# Designing a minibinder against CsoR

The binder covers a largely helical surface of CsoR, a bacterial copper-sensing transcriptional repressor. Hydrophobic side chains run through the middle of this surface, with lysines toward one end and asparagines toward the other.

Target sequence: MNEKKAKALLNFKKAQTHISKIMTMIENDEYCVDIMQQNLAVMGLLKSAQQSIMEGHLNSCFKDAMKTNDEDKQQKMIKEILVVSNWANR

Starting binder, 93 residues: SEEEEEEERELRQLVYVLDQFEEGLESLRADGVSDAKIGRIALLIFKLAYEHYGIPSIKRELAAAIREVKVSDDGLEVIRKLRRRIQRMIEAR

The two are predicted to dock like this:
């Protein structure tokens, strides 16, 4: 497992634990704004995990493809990143 | 308006993806990939992005970047300039 996937896994584990805490807050009828602030923290952890995976991809599969002279492979990689960017921003 | 919201969304997507490609090309340069090859990859990125986005203002900026990268010896700087210009377009809205 590469370093960036390992970092993403840690952030996903933190998010999982944090979601469990949020569920307990809801069951205890805690103030909605406090719950929403905790959910924003989870969203930040998930966003950080996604970015770590992207960084790993850029330093591995993407970089390897760009070093080749295979333009079809290069185009496929670039197109995949363009598509993923539609999902990541927001 | 819905058209303005779509344009802003695409501008933000473009800024994000240019930042990611910049990081990838920086890594390639650090691995010793030549400036000439980095320039060719940057050109390919701009051409595919041009086909990917539909907003006229974005296509106009990408067309300008395509022209610039063909005569530049620093494709990474062309990406950086484009990213900064798109970011300023977002801030001006």
């Amino acid at each position: 497992m590469n370093e960036k996937k390992a970092k993403a896994l840690l952030n996903f584990k933190k998010a999982q634990t944090h979601i469990s805490k949020i569920m307990t807050m809801i069951e205890n009828d805690e103030y909605c704004v406090d719950i929403m602030q905790q959910n924003l923290a989870v969203m930040g952890l998930l966003k950080s995990a996604q970015q770590s995976i992207m960084e790993g991809h850029l330093n591995s599969c993407f970089k390897d493809a760009m070093k080749t002279n295979d333009e079809d492979k290069q185009q496929k990689m670039i197109k995949e990143i363009l598509v993923v960017s539609n999902w990541a921003n927001r | 308006s819905e058209e303005e919201e779509e344009e802003e969304r695409e501008l933000r997507q473009l800024v994000y993806v240019l930042d990611q490609f910049e990081e990838g090309l920086e890594s390639l340069r650090a691995d010793g990939v030549s400036d000439a090859k980095i320039g060719r990859i940057a050109l390919l990125i701009f051409k595919l992005a041009y086909e990917h986005y539909g907003i006229p203002s974005i296509k106009r900026e990408l067309a300008a970047a395509i022209r610039e990268v063909k005569v530049s010896d620093d494709g990474l700087e062309v990406i950086r300039k484009l990213r900064r210009r798109i970011q300023r377009m977002i801030e001006a809205r």

Every structure and binding outcome here comes from computational prediction, not measurement. Each trial alters the best design so far, called the parent. Target residues are marked as such, and all others belong to the binder.

## The first helix and its polar edges

Trial 1. Does D31R give the target a stronger partner than the parent?

Result: No, a weaker one is predicted. D31 forms salt bridges with target K63 and K67, whereas arginine makes no lasting contact and the binder sits differently. A positive charge is probably unwelcome beside these lysines.

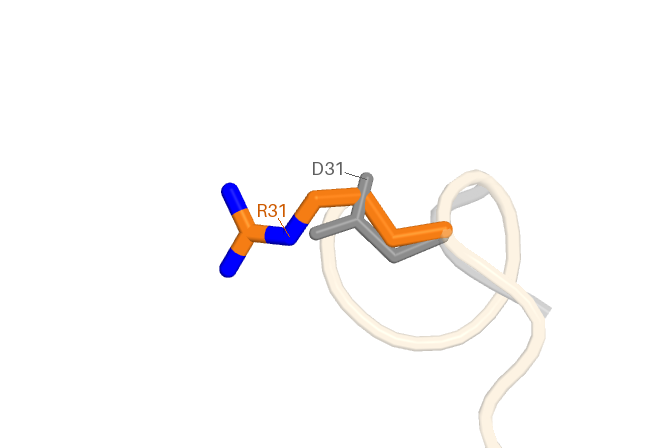
D31R, with the old binder laid onto the new pose and no target residue near enough to draw; close-ups show old side chains in gray, new ones in orange and target residues in blue. Only one of the repeated predictions is pictured each time, with dashes for its possible hydrogen bonds; the text follows the consensus of the predictions, so the two can differ.

Trial 2. How does D31G compare with the parent?

Result: It probably underperforms. Glycine also gives up the salt bridges, and the hydrogen bonds from S27 to target K63 and from K37 to target N69 disappear. Since glycine adds no charge, the aspartate itself appears valuable.

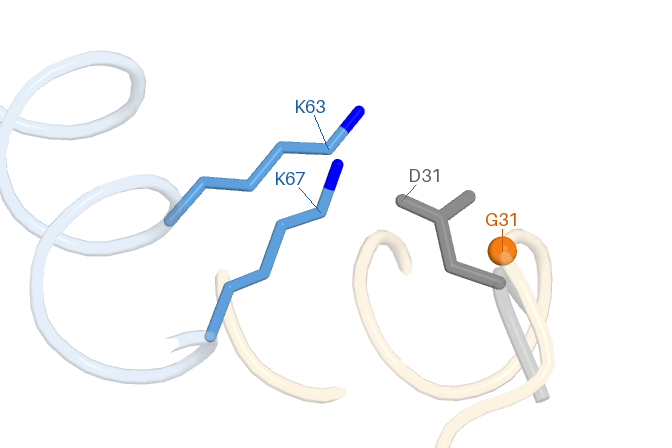
D31G beside target K63 and K67.

Trial 3. Should we expect R12I + E23D to leave binding intact, or alter it?

Result: Predicted binding stays intact. The backbone hydrogen bond between R12 and target N89 gives way to a glancing contact, while Q13 gains a bond to the backbone of target N86, perhaps compensating. Neither acid at position 23 holds a steady contact.

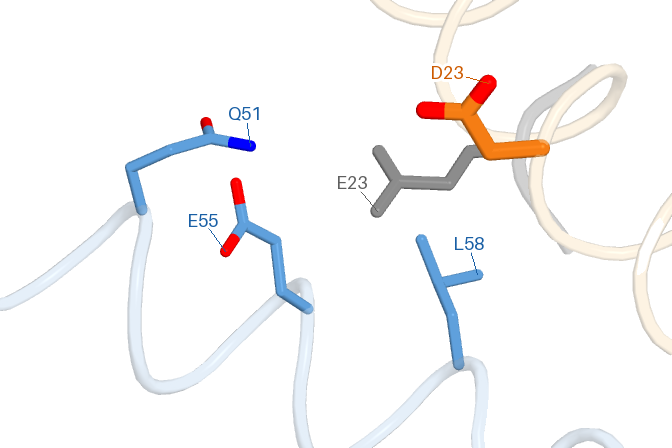
E23D near target Q51, E55 and L58.

Trial 4. Should L28F go into an affinity-maturation round?

Result: No; it seems to undermine predicted binding. Leucine nestles among target K63, M66 and K67, but phenylalanine keeps only the methionine. S27 and D31 also lose their polar links to target K63, suggesting that the larger ring disturbs its neighbors.

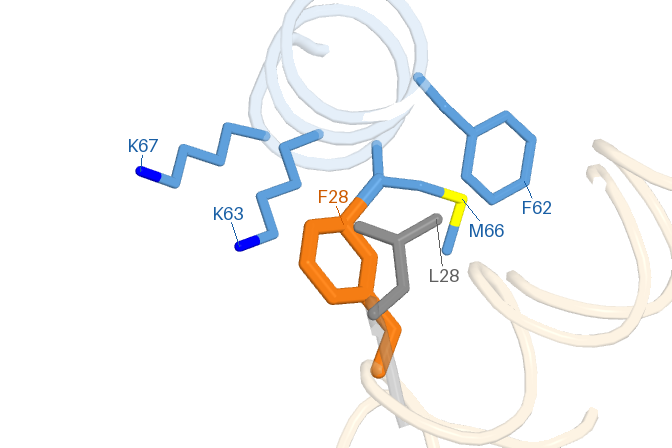
L28F with target F62, K63, M66 and K67.

Trial 5. Does Y16P + D31P make a stronger partner?

Result: No, a far weaker one is predicted, with no reliable placement on the target. Y16 normally hydrogen-bonds to target Q51 and lies against target S85 and A88. The pair removes this side chain and the D31 salt bridges, and either proline could distort the first helix.

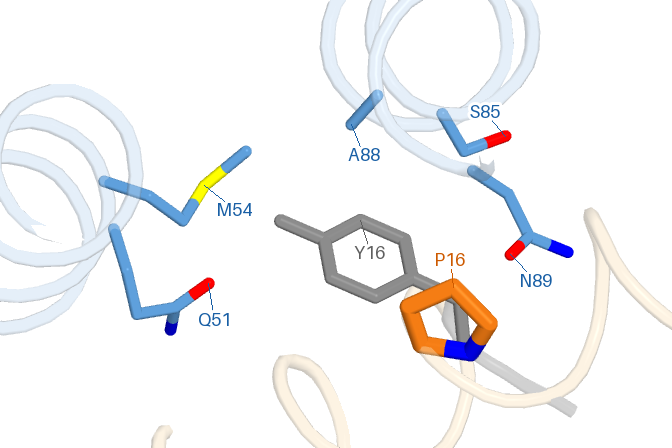
Y16P, laid onto the earlier pose, near target Q51, S85 and A88.

## Around the hydrophobic center

Trial 6. How does V17A measure up to the parent?

Result: It probably outperforms it and becomes the new parent. Valine presses against target I81, L82 and S85, while alanine only grazes the last two. E23 now reaches target L58. A smaller side chain may let the helix settle more comfortably, and alanine also favors helices more than valine does.

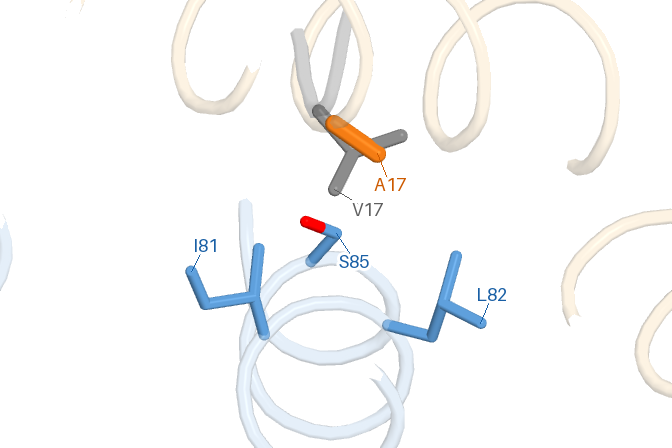
V17A facing target I81, L82 and S85.

Trial 7. Should Q13F + L44M preserve binding or shift it?

Result: It is expected to preserve it. F13 rests against target N86, N89 and R90 but lacks glutamine's hydrogen bond to the target backbone. Methionine meets target Q74, Q75 and I78 just as leucine does, so it looks like an even exchange.

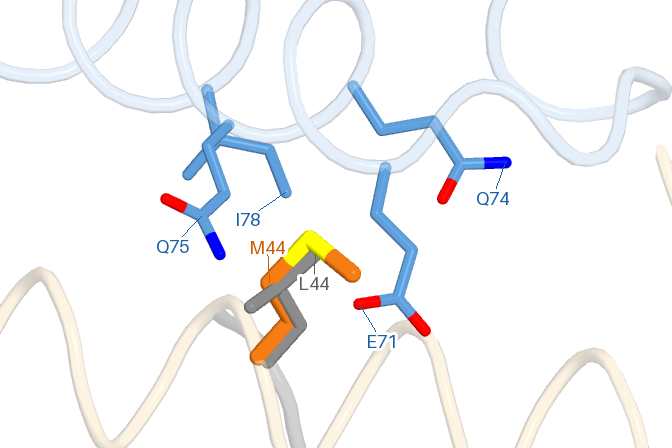
L44M alongside target Q74, Q75 and I78.

Trial 8. Does Q20V + A49L belong in affinity maturation?

Result: No; predicted binding falls sharply. Q20 hydrogen-bonds to target Q51 and touches target M54, whereas valine meets target I81 instead. Y16 also loses its bond to target Q51. L49 contacts target L82 more fully than alanine does, while F21 loses that contact. Lost hydrogen bonds, crowding or both could be responsible.

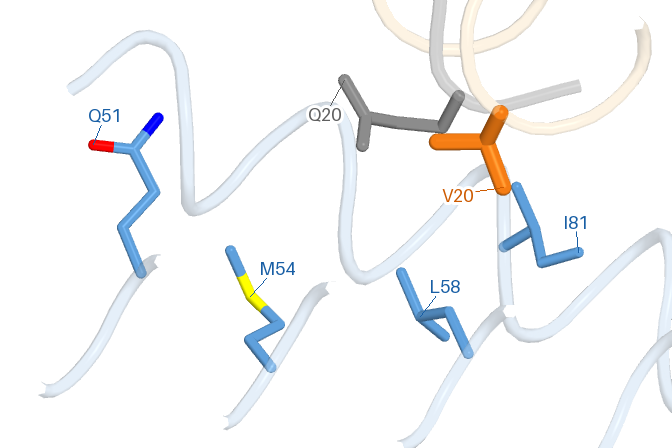
Q20V near target Q51, M54, L58 and I81.

Trial 9. Would the target find a stronger partner in A17V + I45K?

Result: No, a much weaker one is predicted, and the model finds no trustworthy arrangement. V17 is already present in the starting complex, so suspicion falls mainly on the lysine. It replaces an isoleucine lying against target I78, probably forcing a charge into a hydrophobic patch.

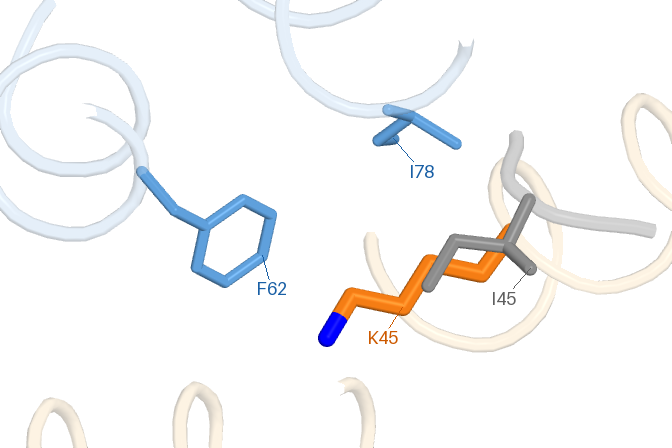
I45K near target F62 and I78.

Trial 10. How does Q20W fare against the parent?

Result: It probably matches it. Tryptophan keeps the hydrogen bond to target Q51 and the contact with target M54, and spreads over target L58, I81, V84 and S85. Y16, however, loses its hold on target Q51 and S85, which may cancel the gain.

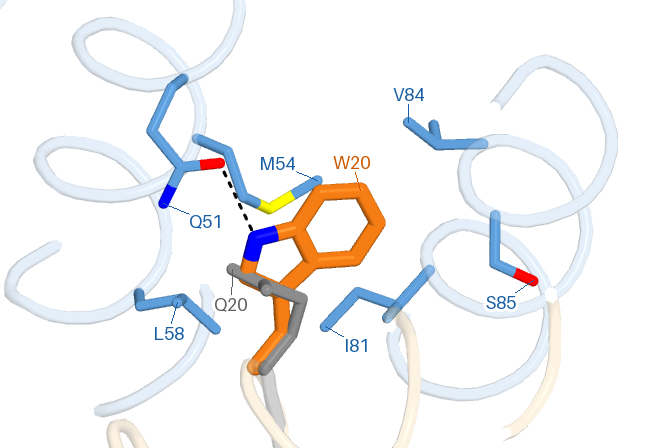
W20 from Q20W among target Q51, M54, L58, I81, V84 and S85.

## The second helix and its neighbors

Trial 11. Should we expect I41M to alter binding?

Result: Yes, for the worse, according to the prediction. Both side chains touch target M66, so the local contact does not explain the drop. Small losses elsewhere, including L44 against target Q74, hint at a shifted fit.

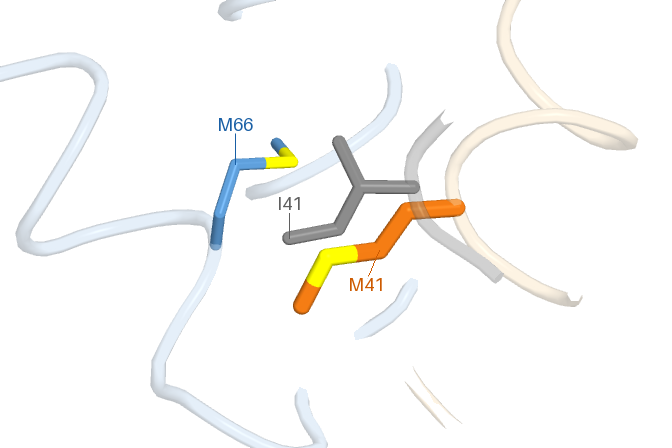
I41M beside target M66.

Trial 12. Should E23I + H52T go forward for affinity maturation?

Result: Yes; it seems to boost predicted binding and becomes the parent. Isoleucine keeps the contact with target L58 while removing a negative charge close to target E55. H52 touches target L82 and V83 and hydrogen-bonds to target N86. Threonine hardly reaches this patch, but Y53 takes over the bond, and R9 meets target R90. Relieved repulsion is a plausible benefit, though neither change is tested alone.

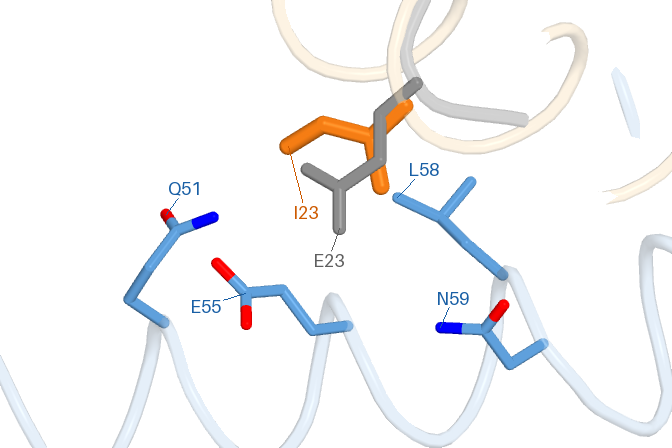
E23I near target E55, L58 and N59.

Trial 13. Does Y53F offer the target a stronger partner?

Result: No, an equivalent one is predicted. Without its hydroxyl, this loop residue loses the hydrogen bond to target N86 and merely brushes target L82. That bond appears dispensable, perhaps because Q13 and Y16 find other contacts.

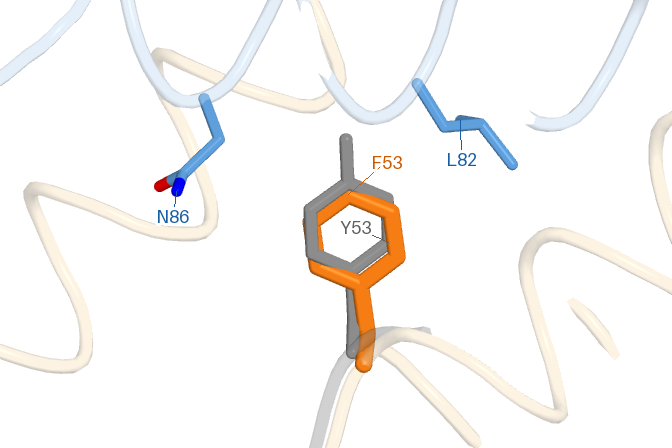
Y53F near target L82 and N86.

Trial 14. How does A17K + I23L compare with the parent?

Result: It probably underperforms by a wide margin. Lysine brings bulk and charge against target L82, where alanine makes only light contact. L23 leaves target L58 and just skims target N59, and Q13 loses target N86. Crowding at position 17 would agree with the valine comparison, but either change could contribute.

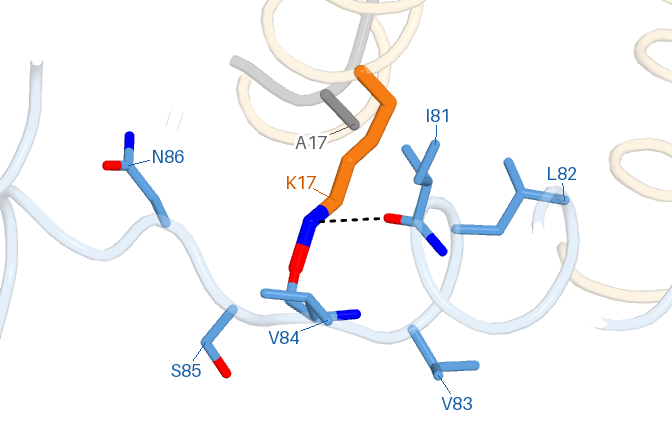
A17K facing target I81, L82, S85 and N86.

Trial 15. Should K37F leave binding as it is?

Result: No, it is predicted to make it much worse. K37 hydrogen-bonds to target N69 and to the backbone of target K67 and T68, where a helix turns into a loop. Phenylalanine cannot donate these bonds and leans on target M66 instead. Even distant Y16 loses target Q51, suggesting that the lysine helps position the whole binder.

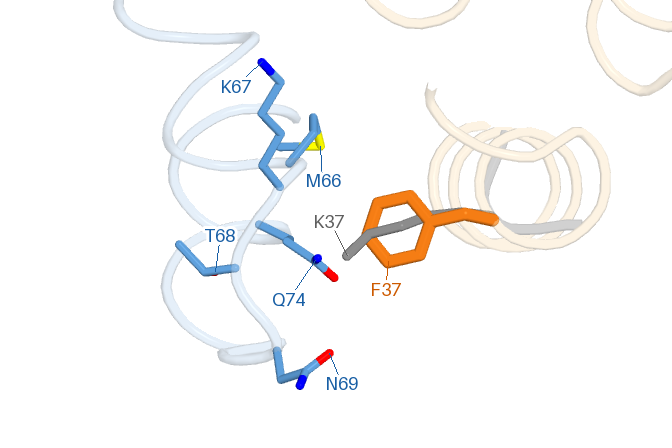
K37F by target M66, K67, T68 and N69.

Trial 16. Is L48R worth including in affinity maturation?

Result: It is optional; predicted binding seems unaffected, and the parent stays. Leucine lies against target Q75, I78 and K79. Arginine retains the last two, adds target L82 and hydrogen-bonds to target Q75. Its long hydrocarbon stem probably stands in for leucine.

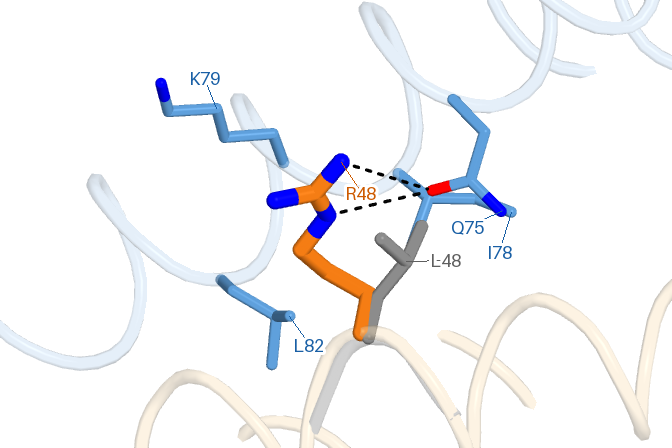
L48R with target Q75, I78, K79 and L82.

## What this surface asks of a binder

The best design carries V17A + E23I + H52T and is predicted to bind far better than the starting binder, with a confidently modelled interface.

Final sequence: SEEEEEEERELRQLVYALDQFEIGLESLRADGVSDAKIGRIALLIFKLAYETYGIPSIKRELAAAIREVKVSDDGLEVIRKLRRRIQRMIEAR

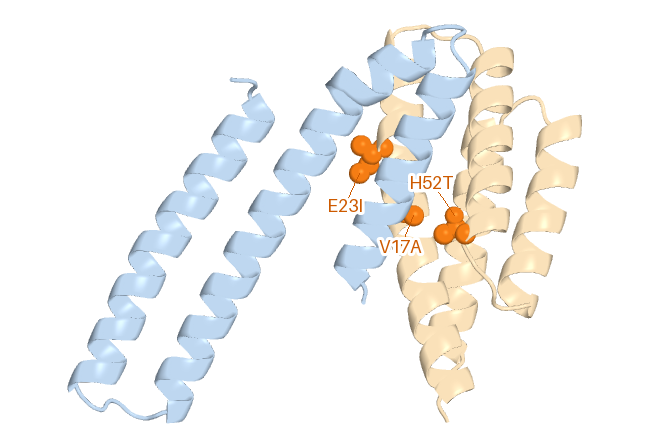
The final complex, with the target in pale blue, the binder in pale orange and side chains that differ from the start as orange spheres.

The predictions favor a hydrophobic center with well-matched polar edges. F21, never varied here, covers target F62, I78, I81 and L82. Around it, the favored choices are leucine at 28, isoleucine at 41 and 45, and a small alanine at 17. Isoleucine at 23, against target L58, is favored together with threonine at 52.

At one edge, the models prefer aspartate at 31 for target K63 and K67, and lysine at 37 for the adjoining target loop. At the other, Y16 and Q20 hydrogen-bond to target Q51, with tryptophan an acceptable alternative at 20. Positions 13, 44, 48 and 53 tolerate the substitutions tried.

The predictions argue against removing the acid at 31, placing phenylalanine at 28 or 37, or using methionine at 41. Less directly, they caution against bulk at 17, charge at 45, prolines in the first helix and the pairing of V20 with L49. Extra contact alone does not ensure better predicted binding.